Q: What is the target, and where does the antibody sit?

A: It is a PaaI family thioesterase from Moraxellaceae. The site takes in a helix near the N-terminus, an acidic loop and a neighbouring hydrophobic patch. All structures and binding effects here are model predictions, not experimental findings.

Q: The target sequence is: MEENRPNNRAAHINQLILEGIPASNASGFRVDQVDLPTVTCILPFHAKQIRPGNTISGPTMMMLADAAMYALILALDDTQRMSVTQDLHIHFLARPAAAQDLQAIVTLVKQGRRSVVMRVDIYSVASESEKKLVAFATGTYALVI

The starting Fv, numbered sequentially along each chain, is: VH: QVQLQQSGADLVRPGASVKLSCTASGFTLLYLIIHWVKQRPEQGLEWIGRIVPYQQRTKYAPKFQDKATLTADTSSNTAYLQLSSLTSEDTAVYYCGRSHIADSWGQGTTLTVSS VL: DIVMTQSQKLMSTSVGDRVSITCKASQIIGKFVAWYQQKPGQSPKPLIYLTSLRDTGVPDRFTGSGSGTDFTLTINNVQSDDLADYFCLQYILFARTFGAGTKLELK

In silico complex, binder last:
Amino acid sequence: MEENRPNNRAAHINQLILEGIPASNASGFRVDQVDLPTVTCILPFHAKQIRPGNTISGPTMMMLADAAMYALILALDDTQRMSVTQDLHIHFLARPAAAQDLQAIVTLVKQGRRSVVMRVDIYSVASESEKKLVAFATGTYALVI
Amino acid sequence: QVQLQQSGADLVRPGASVKLSCTASGFTLLYLIIHWVKQRPEQGLEWIGRIVPYQQRTKYAPKFQDKATLTADTSSNTAYLQLSSLTSEDTAVYYCGRSHIADSWGQGTTLTVSS
Amino acid sequence: DIVMTQSQKLMSTSVGDRVSITCKASQIIGKFVAWYQQKPGQSPKPLIYLTSLRDTGVPDRFTGSGSGTDFTLTINNVQSDDLADYFCLQYILFARTFGAGTKLELK
């Protein structure tokens, strides 16, 4: 079933990230959907991410959580390109399977005057209908005034 | 359907103030940037400013810094453009648009400033 | 202030022709250019964003291109329904700036 998605919003954020954070581009990270207060992001599987034991690393999931939070900030206000991570707390719940993409679903928790608190749920994706929660995080971004 | 419904045409006197409205249906204003644009036949499109409704955070074009005030009422899903100290230069059609590139526009409000 | 210059105020064309409408930025703006169509009595309609991506429902005969400071909207196989004003927009920063517009009319 095809939805009438706001493709221009996801594309806009992806372009901002591409130009502002070259390292994020190398990972293949992308925003898939903007449906505020939620943003859905994808980190495609890359063979370079594999660790001993055929799993995707914790640092990779932390990077994904942080990038997803940044994407939500830009979806709320694209003038916040210079906003910074204030904190990130992550819980690793299960080992993500190798050869599967990661999906991050970031949700706005609180938008304050100077900061934004967010929740990120990270899934290992077997198929469109089969995904497993492998981590969740909370974090705060400090806004530029 | 996703719509931005703007208030009807208005005729006002010089020196007065006016508050134009832009009400969203089919989506919530709460999380989306709302832009305002002025159009006069010979002046083209001029960006007035934008608001982030949740925080009421605004930015304005320099030309409109002392002319326009943007607000939003998230409970009524409505954004507002207030114009002060009206002159004939303010006679125009005013549009609201949502998101980064105004991917959805209101139908426009014609404001006429005449003595 | 970033100025967007559309040097052609009026263009005359015939059905079936290819028309190119240009827009020049006063500084490098990356890919953050959009194009709008406005018909008489109507609100502007988005056509192109990020220089070359078509908005939903925009026919393939509308294409966008450009880099640096020079951007182009190309209309292939012009139709009578394409009579309108066409505006470019830069949106690299918070302040949006429109070009003055190009009116397309049929000969």

What do VH L32I and I33T do?

A: They are predicted to be tolerated, with no real gain, so the parent sequence, the best so far, stays. In CDR-H1, VH L32 rests against target R9, which isoleucine only grazes. VH I33 brushes target L76, D77 and D78, while threonine reaches just L76.

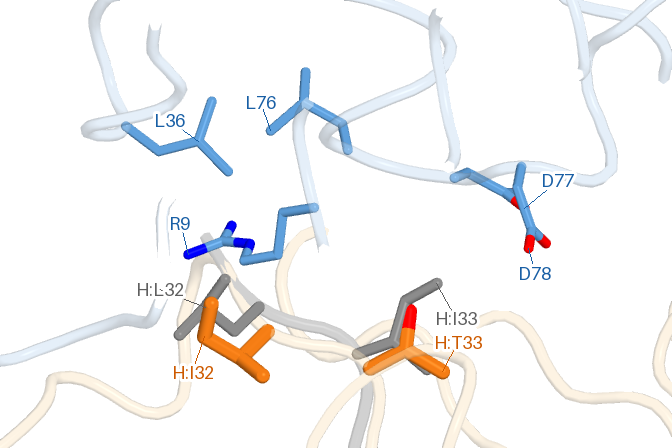
VH L32I and I33T near target R9, L76, D77 and D78, with old side chains gray, new ones orange and target residues blue. These views use one predicted model apiece and draw its polar contacts as dashes; the text follows the consensus of the predictions, so the two can differ.

Q: And VH H100F, in CDR-H3?

A: This variant is a better predicted binder and becomes the parent sequence. Phenylalanine gives up histidine's hydrogen bond to target D78, but still lies against H12 and D78 and adds R9 and A75. The broader packing probably outweighs the lost bond.

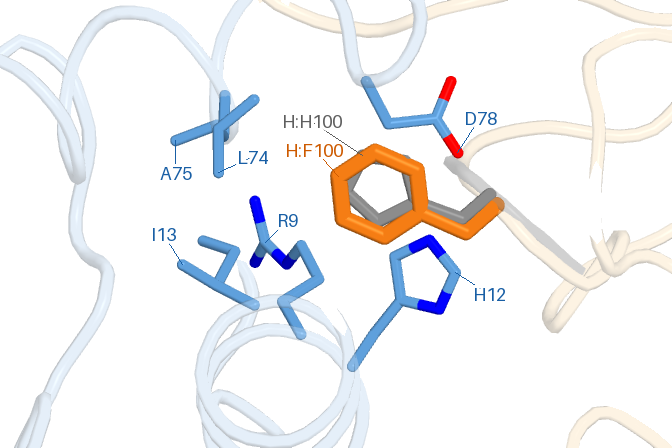
VH H100F among target R9, H12, A75 and D78.

Q: What about VH Y31D with D103E?

A: The pair is predicted to be severely damaging. VH Y31 covers target L36, P37, L76 and L108, and VH D103 hydrogen-bonds to target N8. The variant cannot be placed reliably, so its contacts are unknown, though aspartate seems ill suited to that hydrophobic patch.

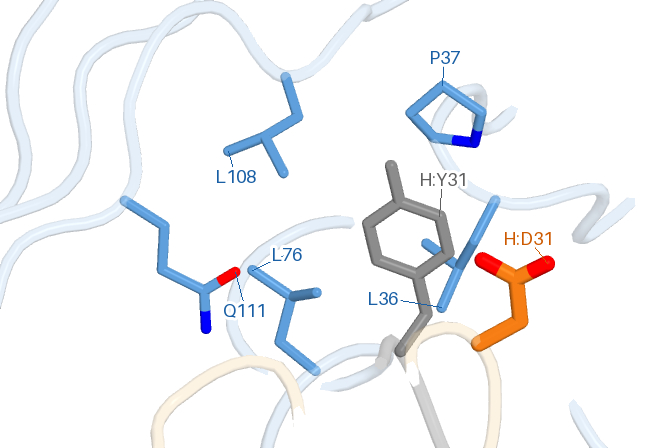
VH Y31D beside target L36, P37, L76 and L108.

Q: VH V52P with D103V?

A: The variant is far less likely to bind, by the model. VH V52 leans on target D77 and VH D103 bonds to target N8, but neither replacement holds a stable contact. The antibody shifts, and VH L32 and F100 lose target R9 and A75, respectively.

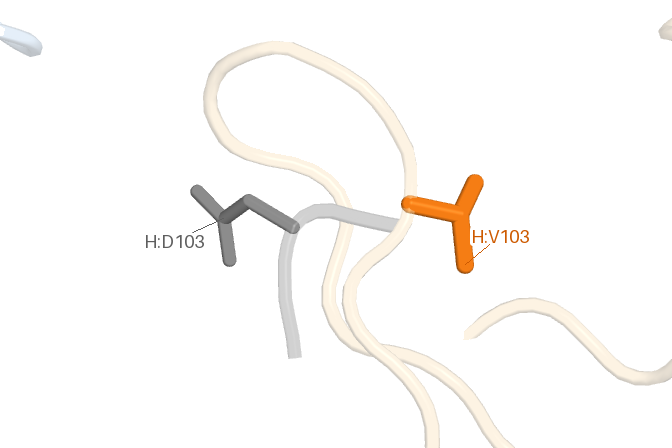
VH D103V, with the old binder laid onto the new pose and no target residue close enough to draw.

Q: How about VH R50E with VL D55N?

A: That gives a much poorer predicted binder, with no dependable placement. VH R50 forms a salt bridge with target D77, whereas VL D55 only skims target R5. Glutamate would plausibly repel D77, although the two mutations are not separated.

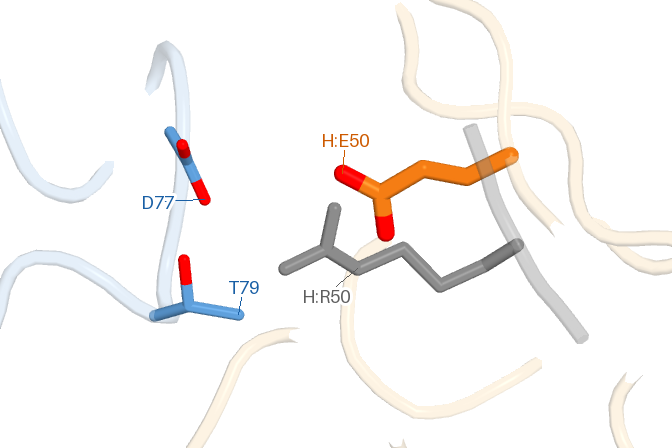
VH R50E near target D77 and T79.

Q: And VH D103E with VL Y49Q?

A: Together they are predicted to be highly damaging. VL Q49 keeps tyrosine's contact with target N8, but VH E103 loses aspartate's hydrogen bond to it, perhaps because of its extra length. VL D55 bonds to N8 instead, and VH L32 comes off target R9.

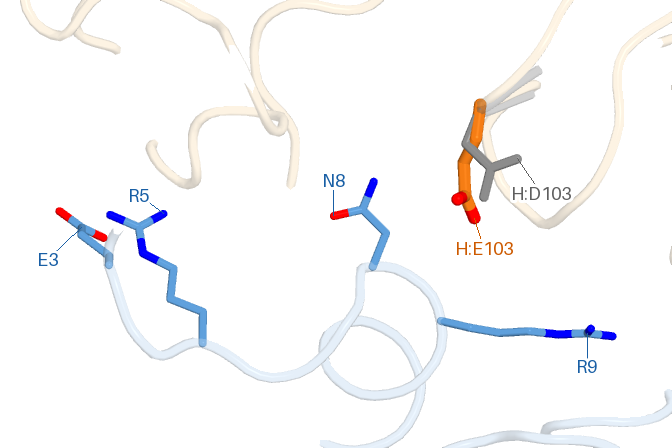
VH D103E near target R5, N8 and R9.

Q: What happens with VH Y54I and R57I, in CDR-H2?

A: By the model, this variant is much less likely to bind. VH Y54 sits against target Q111 and hydrogen-bonds to its backbone, while VH R57 lightly touches target residues including D77 and R113. Isoleucine offers no side-chain hydrogen bonds, but without a trustworthy complex the cause is unclear.

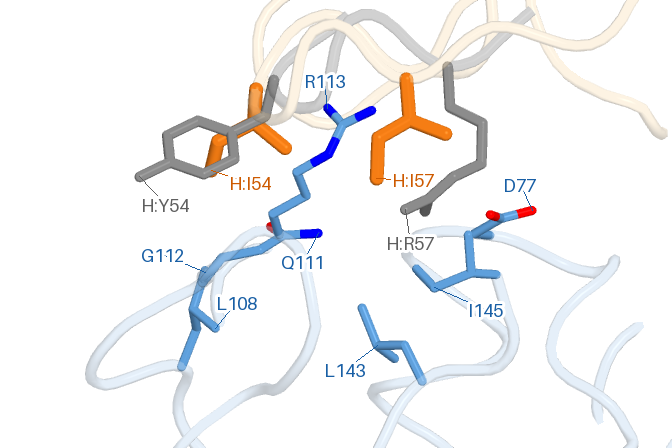
VH Y54I and R57I near target D77, Q111 and R113.

Q: VH R50Y with VL L93F?

A: This is a far poorer predicted binder, and its position is uncertain. VL L93 hardly reaches target R81, so the likelier cause is at VH 50, where neutral tyrosine cannot keep the salt bridge to target D77.

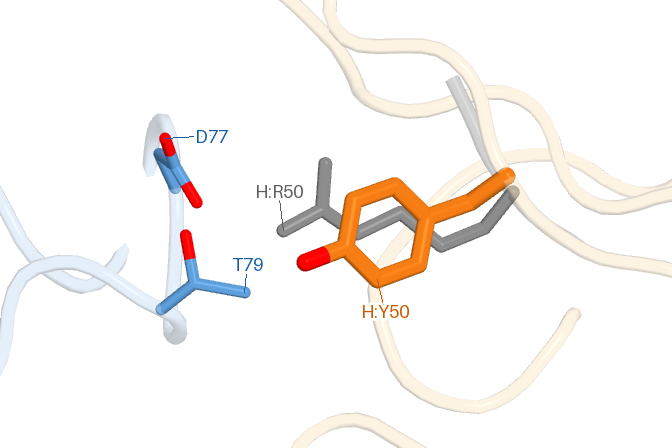
VH R50Y beside target D77 and T79.

Q: What about VL K31L and Y49I?

A: They are predicted to be very damaging. VL K31 rests on target Q15, which leucine merely brushes. VL I49 still meets target N8, but N8 trades its hydrogen bond from VH D103 to VL D55, and VH L32 loses target R9. The fit along the helix appears disturbed.

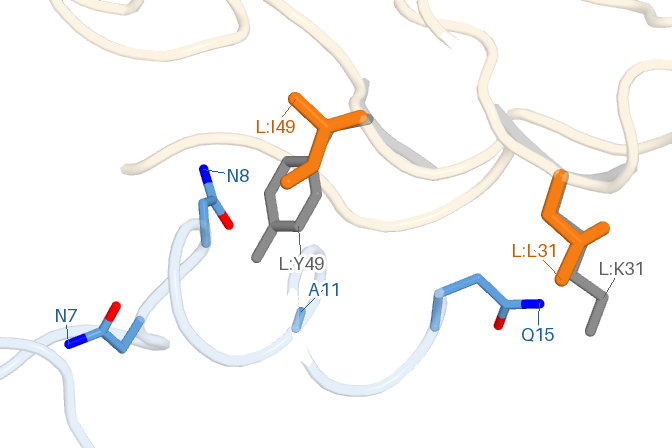
VL K31L and Y49I near target N8, A11 and Q15.

Q: And VH Y31F with VL Y49R?

A: The model makes this variant far less likely to bind and finds no reliable arrangement. Phenylalanine removes the hydroxyl at the hydrophobic patch, while arginine replaces the ring against target N8 with a flexible, charged chain. Either could be responsible.

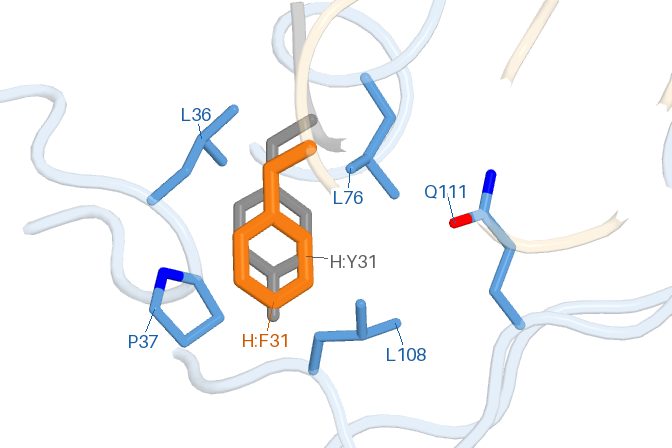
VH Y31F beside target L36, P37, L76 and L108.

Q: How do VH L32S and F100L fare?

A: They yield a much poorer predicted binder, whose contacts cannot be read with confidence. Both parent residues press against target R9, and VH F100 also meets target H12, A75 and D78. Smaller side chains may leave that space underfilled.

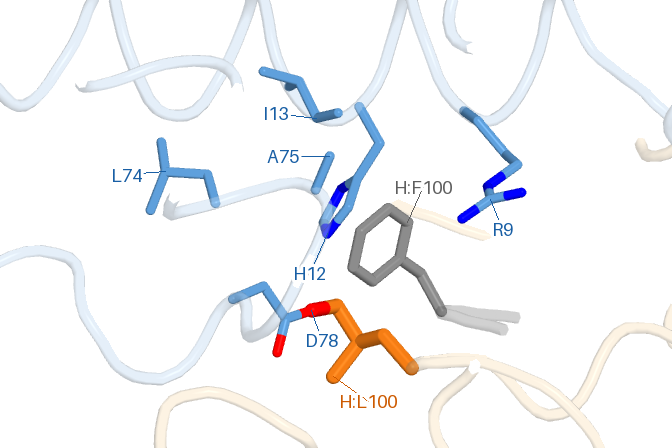
VH F100L among target R9, H12, A75 and D78.

Q: VH Y31V alone?

A: It is predicted to be severely damaging, with no convincing complex. Valine is hydrophobic, but probably too short to span target L36, P37, L76 and L108 as tyrosine does.

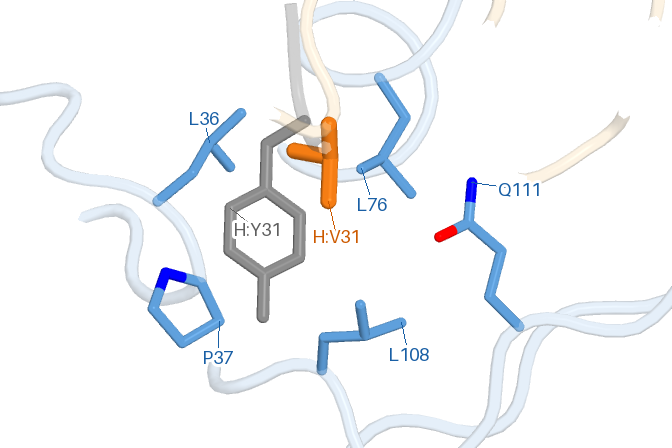
VH Y31V beside target L36, P37, L76 and L108.

Q: What about VH L32F with VL I92N?

A: The pair is predicted to be advantageous and joins VH H100F in the parent sequence. VH F32 keeps the contact with target R9, where a ring may suit arginine's flat, charged end, and VH Y31 gains a backbone hydrogen bond with R9. VL N92 drops a faint contact with target R81, and VL F32 loses target E19. Neither mutation can be credited alone.

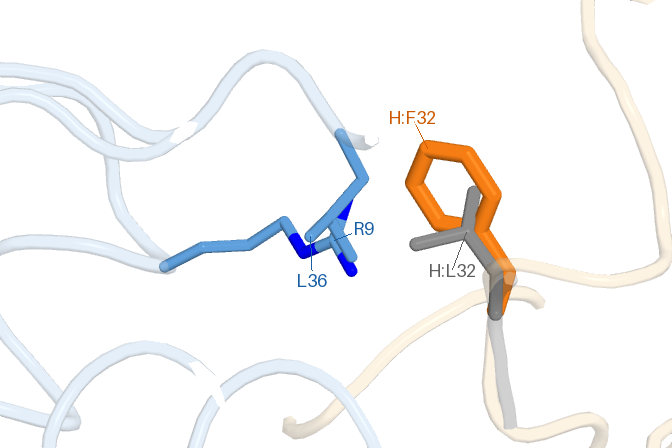
VH L32F near target R9 and L36.

Q: And VH Y54I with I101S?

A: This variant is more likely to bind, by the model, and both mutations carry forward. VH I54 loses tyrosine's hydrogen bond but nestles against target L76 as well as Q111. VH S101, like isoleucine, only grazes target N8. Elsewhere, VL K31 and F32 engage target E19, and VH D103 loses its bond to N8. The earlier result with VH Y54I may therefore reflect R57I or the different parent sequence.

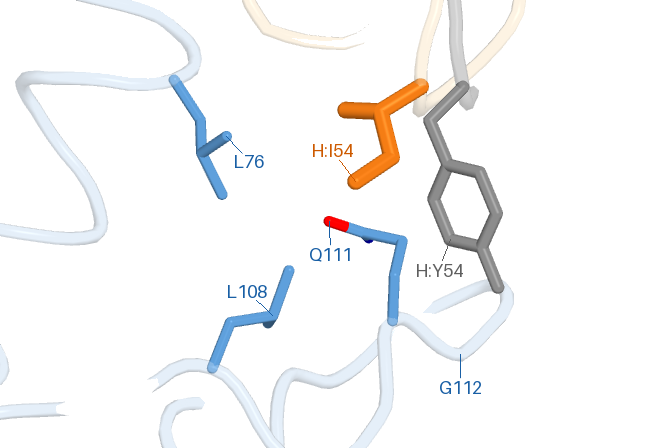
VH Y54I near target L76, L108 and Q111.

Q: What does VL F32M do?

A: It is predicted to be tolerated, faring about the same, and is not kept. Methionine retains target H12, Q15 and L16 but not E19, suggesting that a ring is dispensable here.

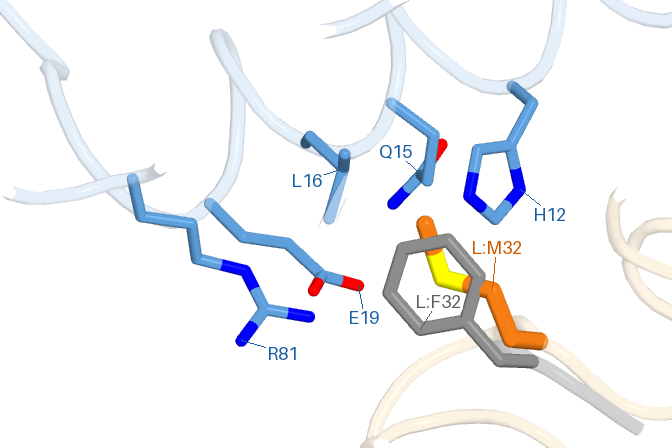
VL F32M along target H12, Q15, L16 and E19.

Q: And VH R98L?

A: It makes a poorer predicted binder. VH R98 lies near target R5, a like charge, and leucine scarcely reaches it. Removing that repulsion might seem helpful, but VH D103 switches from target R5 to N8, and VH F100 loses target A75. The arginine may help position CDR-H3.

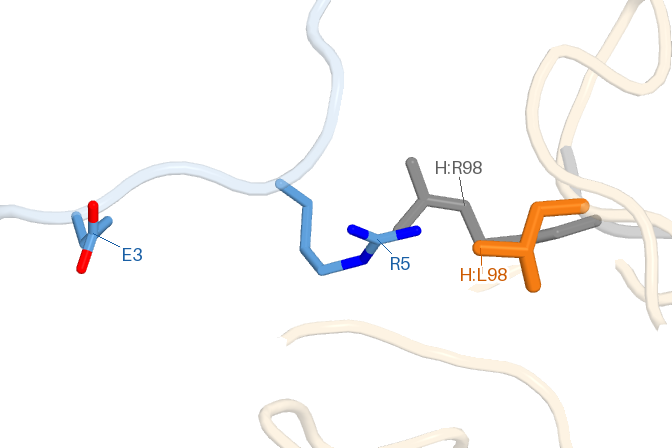
VH R98L near target E3 and R5.

Q: Which design is best overall?

A: The one carrying VH L32F, Y54I, H100F and I101S with VL I92N. It is a far better predicted binder than the start, with a confidently modelled interface.

Its sequence is: VH: QVQLQQSGADLVRPGASVKLSCTASGFTLLYFIIHWVKQRPEQGLEWIGRIVPIQQRTKYAPKFQDKATLTADTSSNTAYLQLSSLTSEDTAVYYCGRSFSADSWGQGTTLTVSS VL: DIVMTQSQKLMSTSVGDRVSITCKASQIIGKFVAWYQQKPGQSPKPLIYLTSLRDTGVPDRFTGSGSGTDFTLTINNVQSDDLADYFCLQYNLFARTFGAGTKLELK

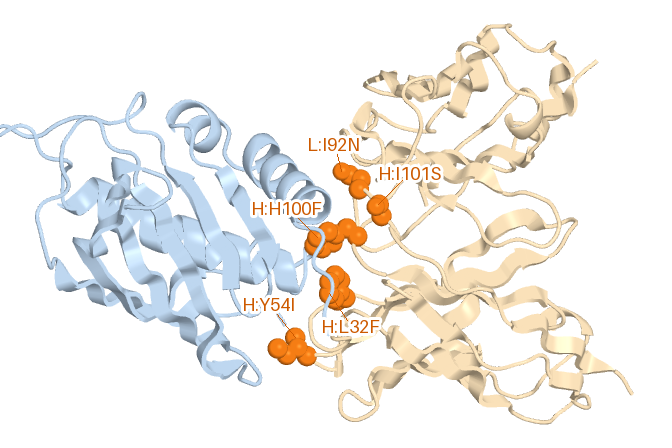
The final complex, target pale blue and binder pale orange, with side chains that differ from the start as orange spheres.

Q: So what does this target want from a binder?

A: The predictions favor aromatic side chains around target R9: VH F100, VH F32, and VH Y31, which also covers target L36 and P37. They favor a positive VH R50 opposite target D77 and a bulky hydrophobic residue at VL 32 along the helix, and they accommodate isoleucine at VH 54 beside target L76.

They argue against shrinking VH Y31 or swapping VH R98 for leucine. On the less certain evidence of paired mutations, they also discourage removing the positive charge at VH 50, trimming VH 32 and 100 together, and replacing VH D103 or VL Y49 near target R5 and N8.